Client: A proline in a loop of my target, a cyclin-dependent kinases regulatory subunit from Basidiomycota, sits against aromatic side chains of a nanobody.

The target sequence is: MSNEPSYEEYVERIHYSEKYCDDNWEYRHVILPKPFLKRIPKSYFDPEEPGVLRILSDAEWRGIGITQSLGWEHYEVHAPEPHILLFRREKDYQEKYGPHGKPSDAAKIKAAAAAQQQNMGGPR

The starting nanobody is: QVQLQESGGGLVQPGGSLRLSCAASGFTFSRYAMSWVRQAPGEGREWVSYIGRRGRLTYYADSVKGRFTIARDNVKNTLYLLMDSLKSDDTAVYYCARVGRHSAYLFSVDGLDVWGQGTQVTVSS

A model of the two together, with the target as the first chain:
Amino acid sequence: MSNEPSYEEYVERIHYSEKYCDDNWEYRHVILPKPFLKRIPKSYFDPEEPGVLRILSDAEWRGIGITQSLGWEHYEVHAPEPHILLFRREKDYQEKYGPHGKPSDAAKIKAAAAAQQQNMGGPR
Amino acid sequence: QVQLQESGGGLVQPGGSLRLSCAASGFTFSRYAMSWVRQAPGEGREWVSYIGRRGRLTYYADSVKGRFTIARDNVKNTLYLLMDSLKSDDTAVYYCARVGRHSAYLFSVDGLDVWGQGTQVTVSS
């Protein structure tokens, strides 16, 4: 009945920017298809500002389908364009820690994967 | 203009060794990190190894660690992959690739902005 894309089709349309840097941080932004916001759980939105995402944890943004390497944190809300998530990471992270990342960040992925497997009715 | 050209592939027996070379031209080689990637028949592309601009920092996929060695010569603008203890699972086309200067992905195919045409490595008895 619905002619709208599936959740998985929206996930495939997510755009991942190149990184940019200052003296202390690496940054990037992740752009969701605008209609995808309707599929995001309401609890991920700021109760004080309609249509704007709150800061999401690693498990939360991975759970909606954002796939990126270790160390990124959602650090700022971009209210004018709420479908854009702003991420930062320790400068030179991958050079410093290699493909397996910091042990503490790797542990977050393991914990998030276990939680997601138990709650397969997650974000839609 | 910007080019990467691999060489040194061939047929080798299990347990054997090969050295791959990659000649770079059309850009300032010493300003870029580089990687090797491989693609086995019927499979997707697999990141193999990374080397930083100066050649000091190296990383390897778990599947090749301890058997492969990446190196570079910034005077000759050449990237190398020394492959030892080769197994049949190493059979693939091997690509030299340049890591994009602003890539957020150092250890995957997603971060590579220039590719060579590849050289075939076949490991069989």
């Amino acid at each position: 009945m619905s002619n709208e894309p599936s959740y998985e089709e929206y996930v495939e349309r997510i755009h991942y920017s190149e990184k940019y840097c200052d003296d202390n941080w690496e940054y990037r932004h992740v752009i969701l298809p605008k209609p995808f916001l309707k599929r995001i759980p309401k609890s991920y939105f700021d109760p004080e500002e309609p249509g704007v995402l709150r800061i999401l944890s690693d498990a939360e943004w991975r759970g909606i389908g954002i796939t990126q390497s270790l160390g990124w944190e959602h650090y700022e809300v971009h209210a004018p364009e709420p479908h854009i998530l702003l991420f930062r990471r320790e400068k030179d992270y991958q050079e410093k820690y290699g493909p397996h990342g910091k042990p503490s960040d790797a542990a977050k992925i393991k914990a998030a994967a276990a939680a997601q497997q138990q709650n397969m009715g997650g974000p839609r | 203009q910007v080019q990467l050209q691999e060489s040194g592939g061939g047929l080798v027996q299990p347990g054997g060794s090969l050295r791959l070379s990659c000649a770079a031209s059309g850009f300032t080689f010493s300003r870029y990190a580089m990687s090797w990637v491989r693609q086995a028949p019927g499979e997707g592309r697999e990141w193999v190894s990374y080397i930083g601009r100066r050649g000091r920092l190296t990383y390897y996929a778990d599947s090749v660690k301890g058997r492969f060695t990446i190196a570079r010569d910034n005077v000759k603008n050449t990237l190398y992959l020394l492959m030892d203890s080769l197994k049949s699972d190493d059979t693939a086309v091997y690509y030299c690739a340049r890591v994009g200067r602003h890539s957020a992905y150092l250890f995957s195919v997603d971060g590579l902005d220039v590719w060579g045409q590849g050289t075939q490595v076949t490991v069989s008895s």

How do they meet?

Consultant: That proline is P99, numbering each chain sequentially rather than by an antibody scheme, and the nanobody's W47, Y59 and F107 rest on it. CDR3 also reaches the target's E18, K19, R28, Q94 and E95. Every structure and binding effect discussed here is calculated, and none is measured.

Client: What does the mutation S103G in CDR3 do?

Consultant: Predicted binding is much weaker. S103 only grazes the target's K19, yet the glycine mutant cannot be placed reliably on the target. So light a contact hardly explains the loss, though glycine may loosen the loop. The starting design remains the parent, meaning the best design so far.

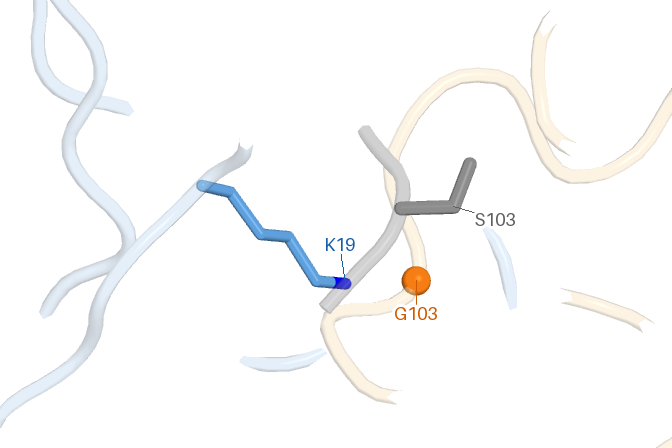
S103G is overlaid on the parent's pose near target K19, with the old side chain gray, the new one orange and target residues blue. The close-ups each come from a single predicted structure, whose polar contacts are dashed; some don't hold up in repeat predictions, and the text doesn't count them.

Client: And Y105W, further along that loop?

Consultant: This mutant ranks far lower and is set aside. Y105 lies against R28, on a target strand, and hydrogen-bonds to it, whereas tryptophan yields no dependable binding mode. Its larger ring system, which lacks the hydroxyl, may fit poorly beside the arginine.

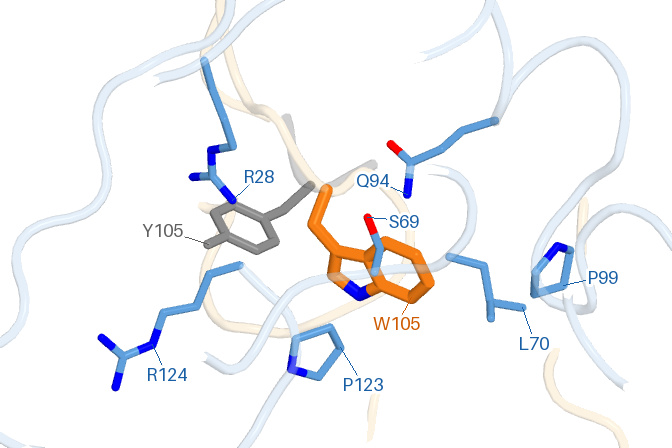
Y105W is shown with target residues including R28, S69, L70 and Q94.

Client: What about Y105E?

Consultant: It is expected to enhance affinity, and this mutant becomes the parent. In place of tyrosine's contacts, glutamate forms a salt bridge with the target's R28. It also rests against the target's S69, hydrogen-bonding to both its side chain and its backbone. Next door, the backbone of the binder's A104 gains a hydrogen bond to the target's R89. A carboxylate seems to suit this spot because it can pair with the positive charge while accepting hydrogen bonds from the nearby loop.

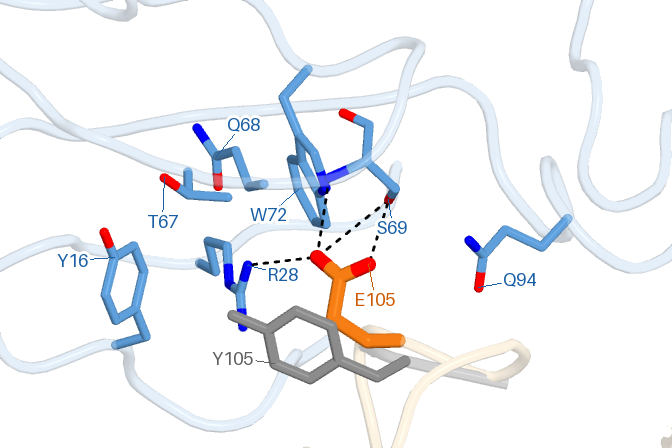
Y105E is shown with target residues including R28, Q68, S69 and W72.

Client: How does L106F fare?

Consultant: It is computed to be strongly unfavorable, so leucine stays. L106, in CDR3, leans on Q94 in a target helix and hydrogen-bonds to it through the binder's backbone. With phenylalanine, the arrangement of the complex becomes uncertain. A rigid ring may be unable to fill leucine's space without displacing that backbone.

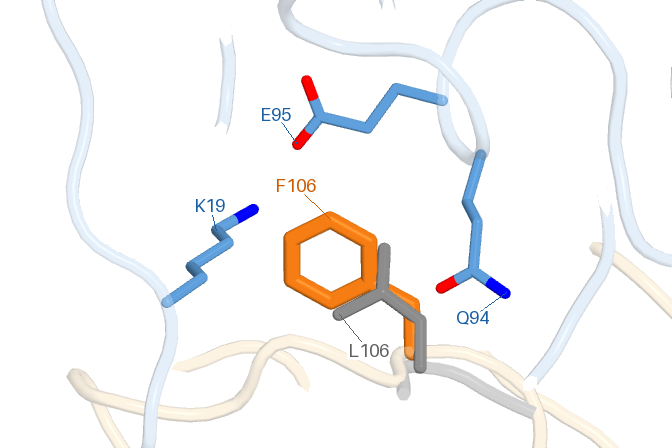
L106F is overlaid on the parent's pose beside target K19, Q94 and E95.

Client: What happens with F107L?

Consultant: The mutant ranks far below the parent and is dropped. F107, also in CDR3, covers the target's Q94, G98 and P99, where the helix gives way to a loop. Leucine produces no trustworthy placement, which suggests that this surface needs the broad, flat ring as well as hydrophobicity.

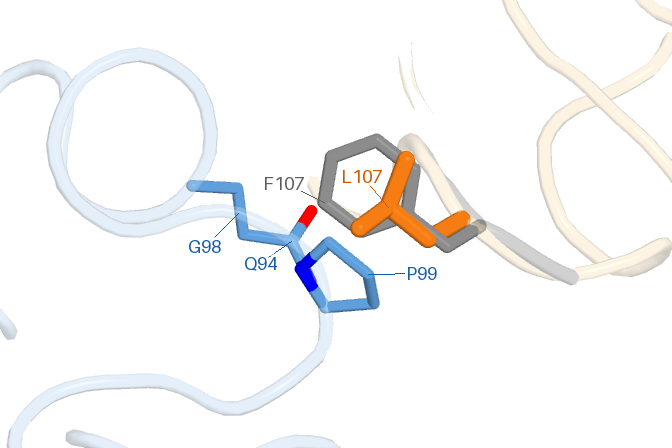
F107L is overlaid on the parent's pose beside target Q94, G98 and P99.

Client: And S103G on the parent that carries E105?

Consultant: Predicted binding is again much weaker, and serine is kept. It still only brushes the target's K19, and the glycine mutant again has no well-defined position. Whatever serine contributes, the new salt bridge apparently cannot replace it.

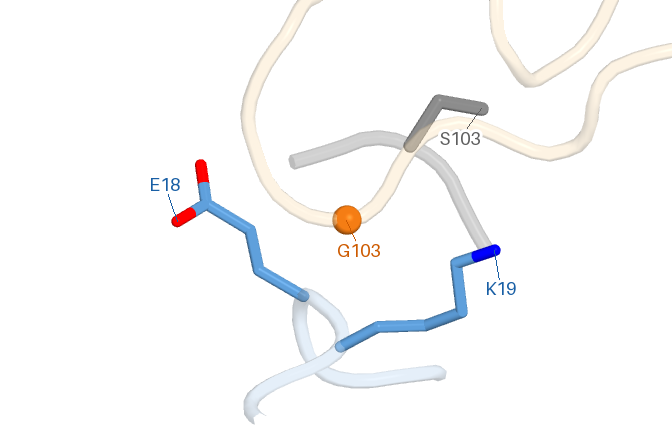
S103G is shown with target E18 and K19.

Client: What does L106E do?

Consultant: It is expected to reduce affinity sharply, leaving the parent unchanged. Leucine's packing and backbone hydrogen bond with the target's Q94 give way to an unresolved interface. Glutamate may pay to shed water at a spot where a nonpolar side chain sits comfortably.

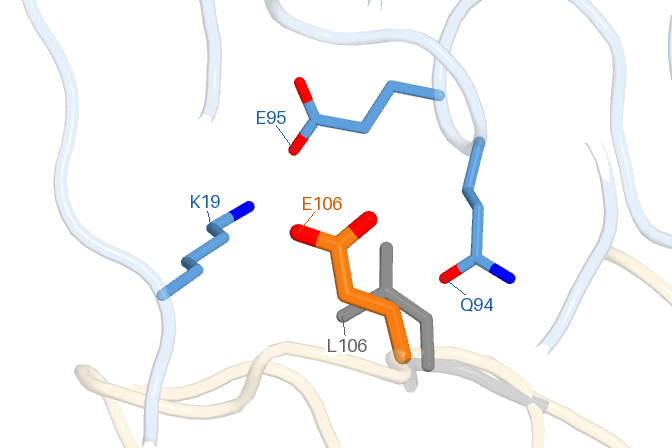
L106E is overlaid on the parent's pose beside target K19, Q94 and E95.

Client: And L106I?

Consultant: This one also ranks far lower and is not kept. Isoleucine matches leucine in size and is similarly hydrophobic, yet no reliable fit against the target's Q94 emerges. It branches closer to the backbone, which could disturb the hydrogen bond there. Together with the phenylalanine and glutamate results, this points to a need for leucine's particular shape.

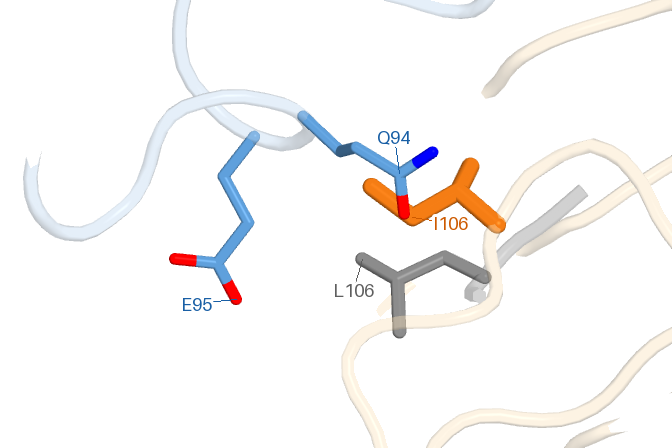
L106I is overlaid on the parent's pose beside target Q94 and E95.

Client: How about H102D, earlier in CDR3?

Consultant: Predicted binding is stronger, so the parent now carries both D102 and E105. Like histidine, aspartate lies against the target's E18 and shares a backbone-to-backbone hydrogen bond with K19. However, it puts a negative charge near the acidic E18, and the binder's A104 loses its packing against K19. These contacts do not explain the gain. Aspartate might favor the loop's bound shape, but that is conjecture.

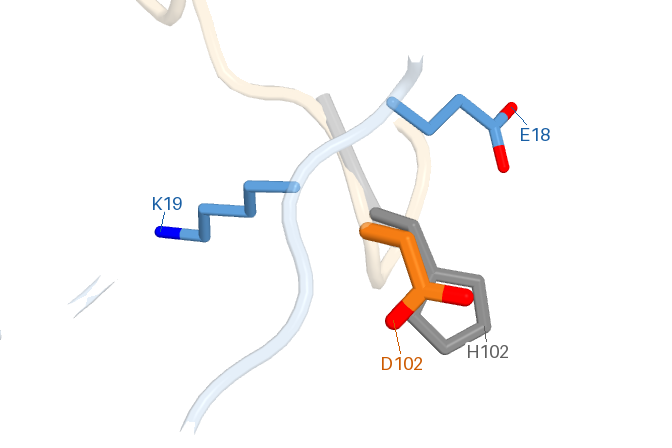
H102D is shown with target E18 and K19.

Client: What follows from D102G?

Consultant: That mutation is computed to be highly unfavorable, and aspartate stays. Glycine removes the side chain that meets the target's E18, and the nanobody finds no convincing placement. Although the charge repulsion goes away, extra flexibility may make the backbone pairing with K19 harder to hold.

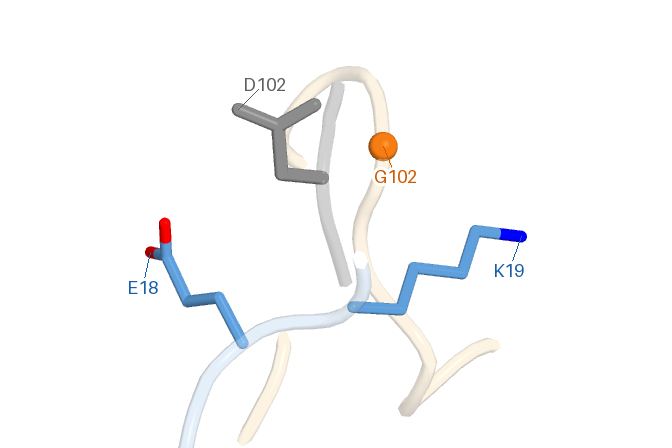
D102G is overlaid on the parent's pose beside target E18 and K19.

Client: And D102P?

Consultant: The mutant ranks far lower, so the parent stands. Aspartate's contacts with the target's E18 and K19 have no dependable counterpart with proline, which restricts the backbone and lacks an amide hydrogen. Since histidine and aspartate both pair with K19, the position may need ordinary backbone geometry, which neither glycine nor proline favors.

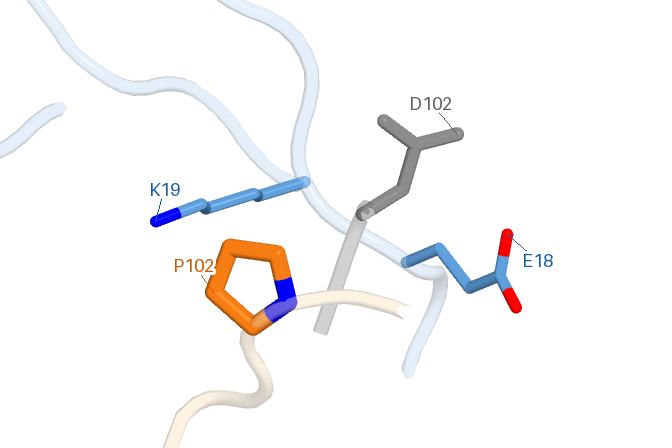
D102P is overlaid on the parent's pose beside target E18 and K19.

Client: What does Y50L do, over in CDR2?

Consultant: It is expected to reduce affinity greatly, and tyrosine is retained. Y50 makes only marginal contact with the target's E95, yet the leucine mutant's binding mode is uncertain. Direct contact does not account for this, so the ring may instead support neighboring binder residues.

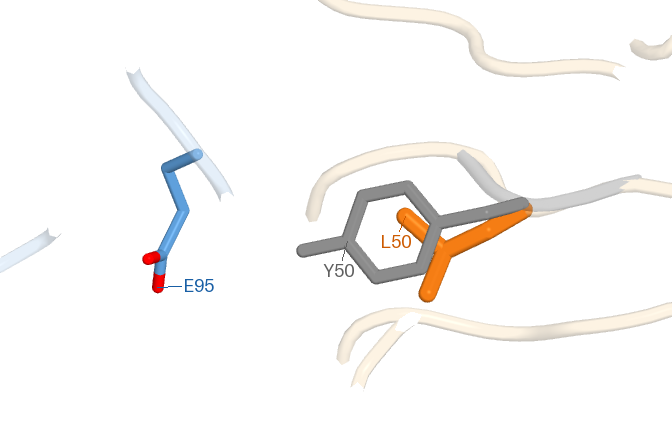
Y50L is overlaid on the parent's pose beside target E95.

Client: Back in CDR3, what about A104V?

Consultant: Predicted binding is far weaker, so alanine remains. Valine keeps alanine's backbone hydrogen bond to the target's R89 and adds packing against E18, K19, R28 and W72. More contact need not mean a better fit. A branched, nonpolar group may crowd these mostly charged residues or screen them from water.

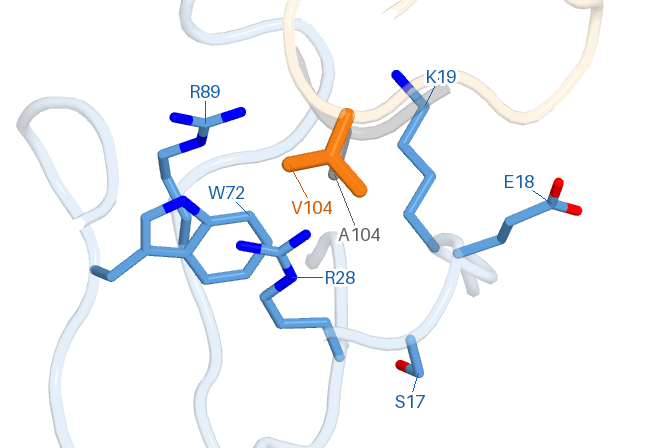
A104V is shown with target S17, E18, K19, R28, W72 and R89.

Client: And F107L, now that the parent has D102?

Consultant: Once more it is computed to be strongly unfavorable and is discarded. Phenylalanine still spans the target's Q94, G98 and P99, while leucine again leaves the complex poorly defined. Seeing this in both parents strengthens the inference that the ring matters.

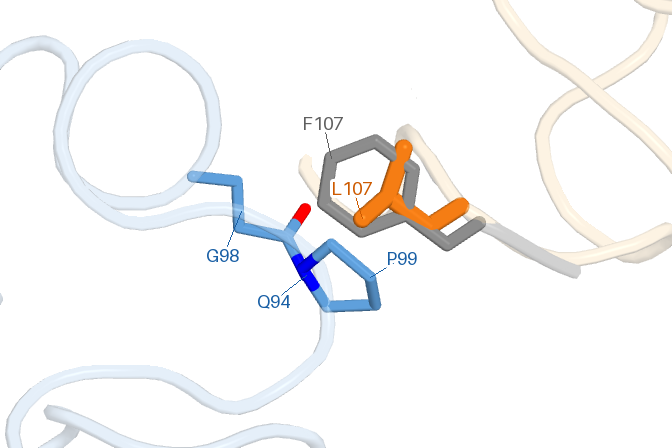
F107L is overlaid on the parent's pose near target Q94, G98 and P99.

Client: How does A104E fare?

Consultant: It ranks far below the parent, which is kept. Alanine hydrogen-bonds through its backbone to the target's R89, but glutamate gives no credible complex despite the basic residues nearby. As both valine and glutamate lose, limited room is the simplest interpretation.

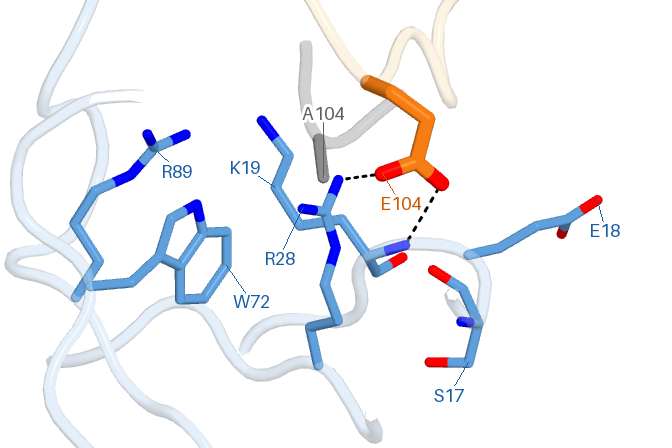
A104E is shown with target S17, E18, K19, R28, W72 and R89.

Client: Which design is best overall?

Consultant: The nanobody carrying H102D and Y105E ranks far higher than the start, although confidence in its predicted interface is only moderate.

Its sequence is: QVQLQESGGGLVQPGGSLRLSCAASGFTFSRYAMSWVRQAPGEGREWVSYIGRRGRLTYYADSVKGRFTIARDNVKNTLYLLMDSLKSDDTAVYYCARVGRDSAELFSVDGLDVWGQGTQVTVSS

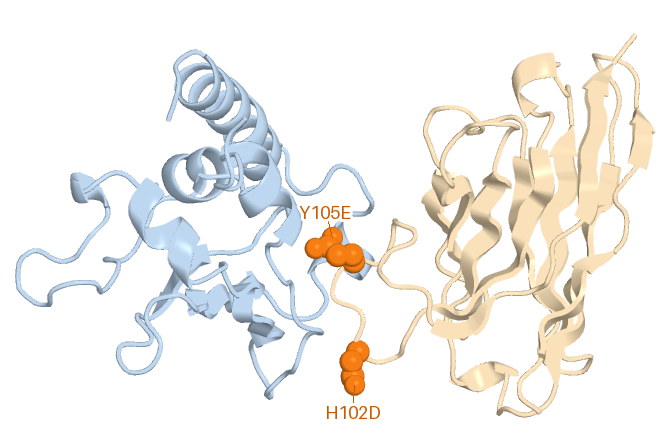
The whole final complex shows the target in pale blue and the binder in pale orange, with the H102D and Y105E side chains as orange spheres.

Client: So what does this target want from a binder?

Consultant: The predictions favor a CDR3 with glutamate at 105 to engage the target's R28 and S69, and aspartate at 102, whose backbone pairs with K19. They prefer a small alanine at 104 by the target's R89, leucine at 106 against Q94 and E95, and phenylalanine at 107 over Q94, G98 and P99.

Outside that loop, the binder's W47 and Y59 meet P99, Y59 hydrogen-bonds to the backbone of E95 and G98, L57 touches E95, and D62 hydrogen-bonds to H100. No mutant tests those binder positions.

In the binder, the predictions argue against glycine at 102 or 103, proline at 102, added bulk at 104, tryptophan at 105, even a close substitute for L106, and leucine in place of the rings at 50 and 107.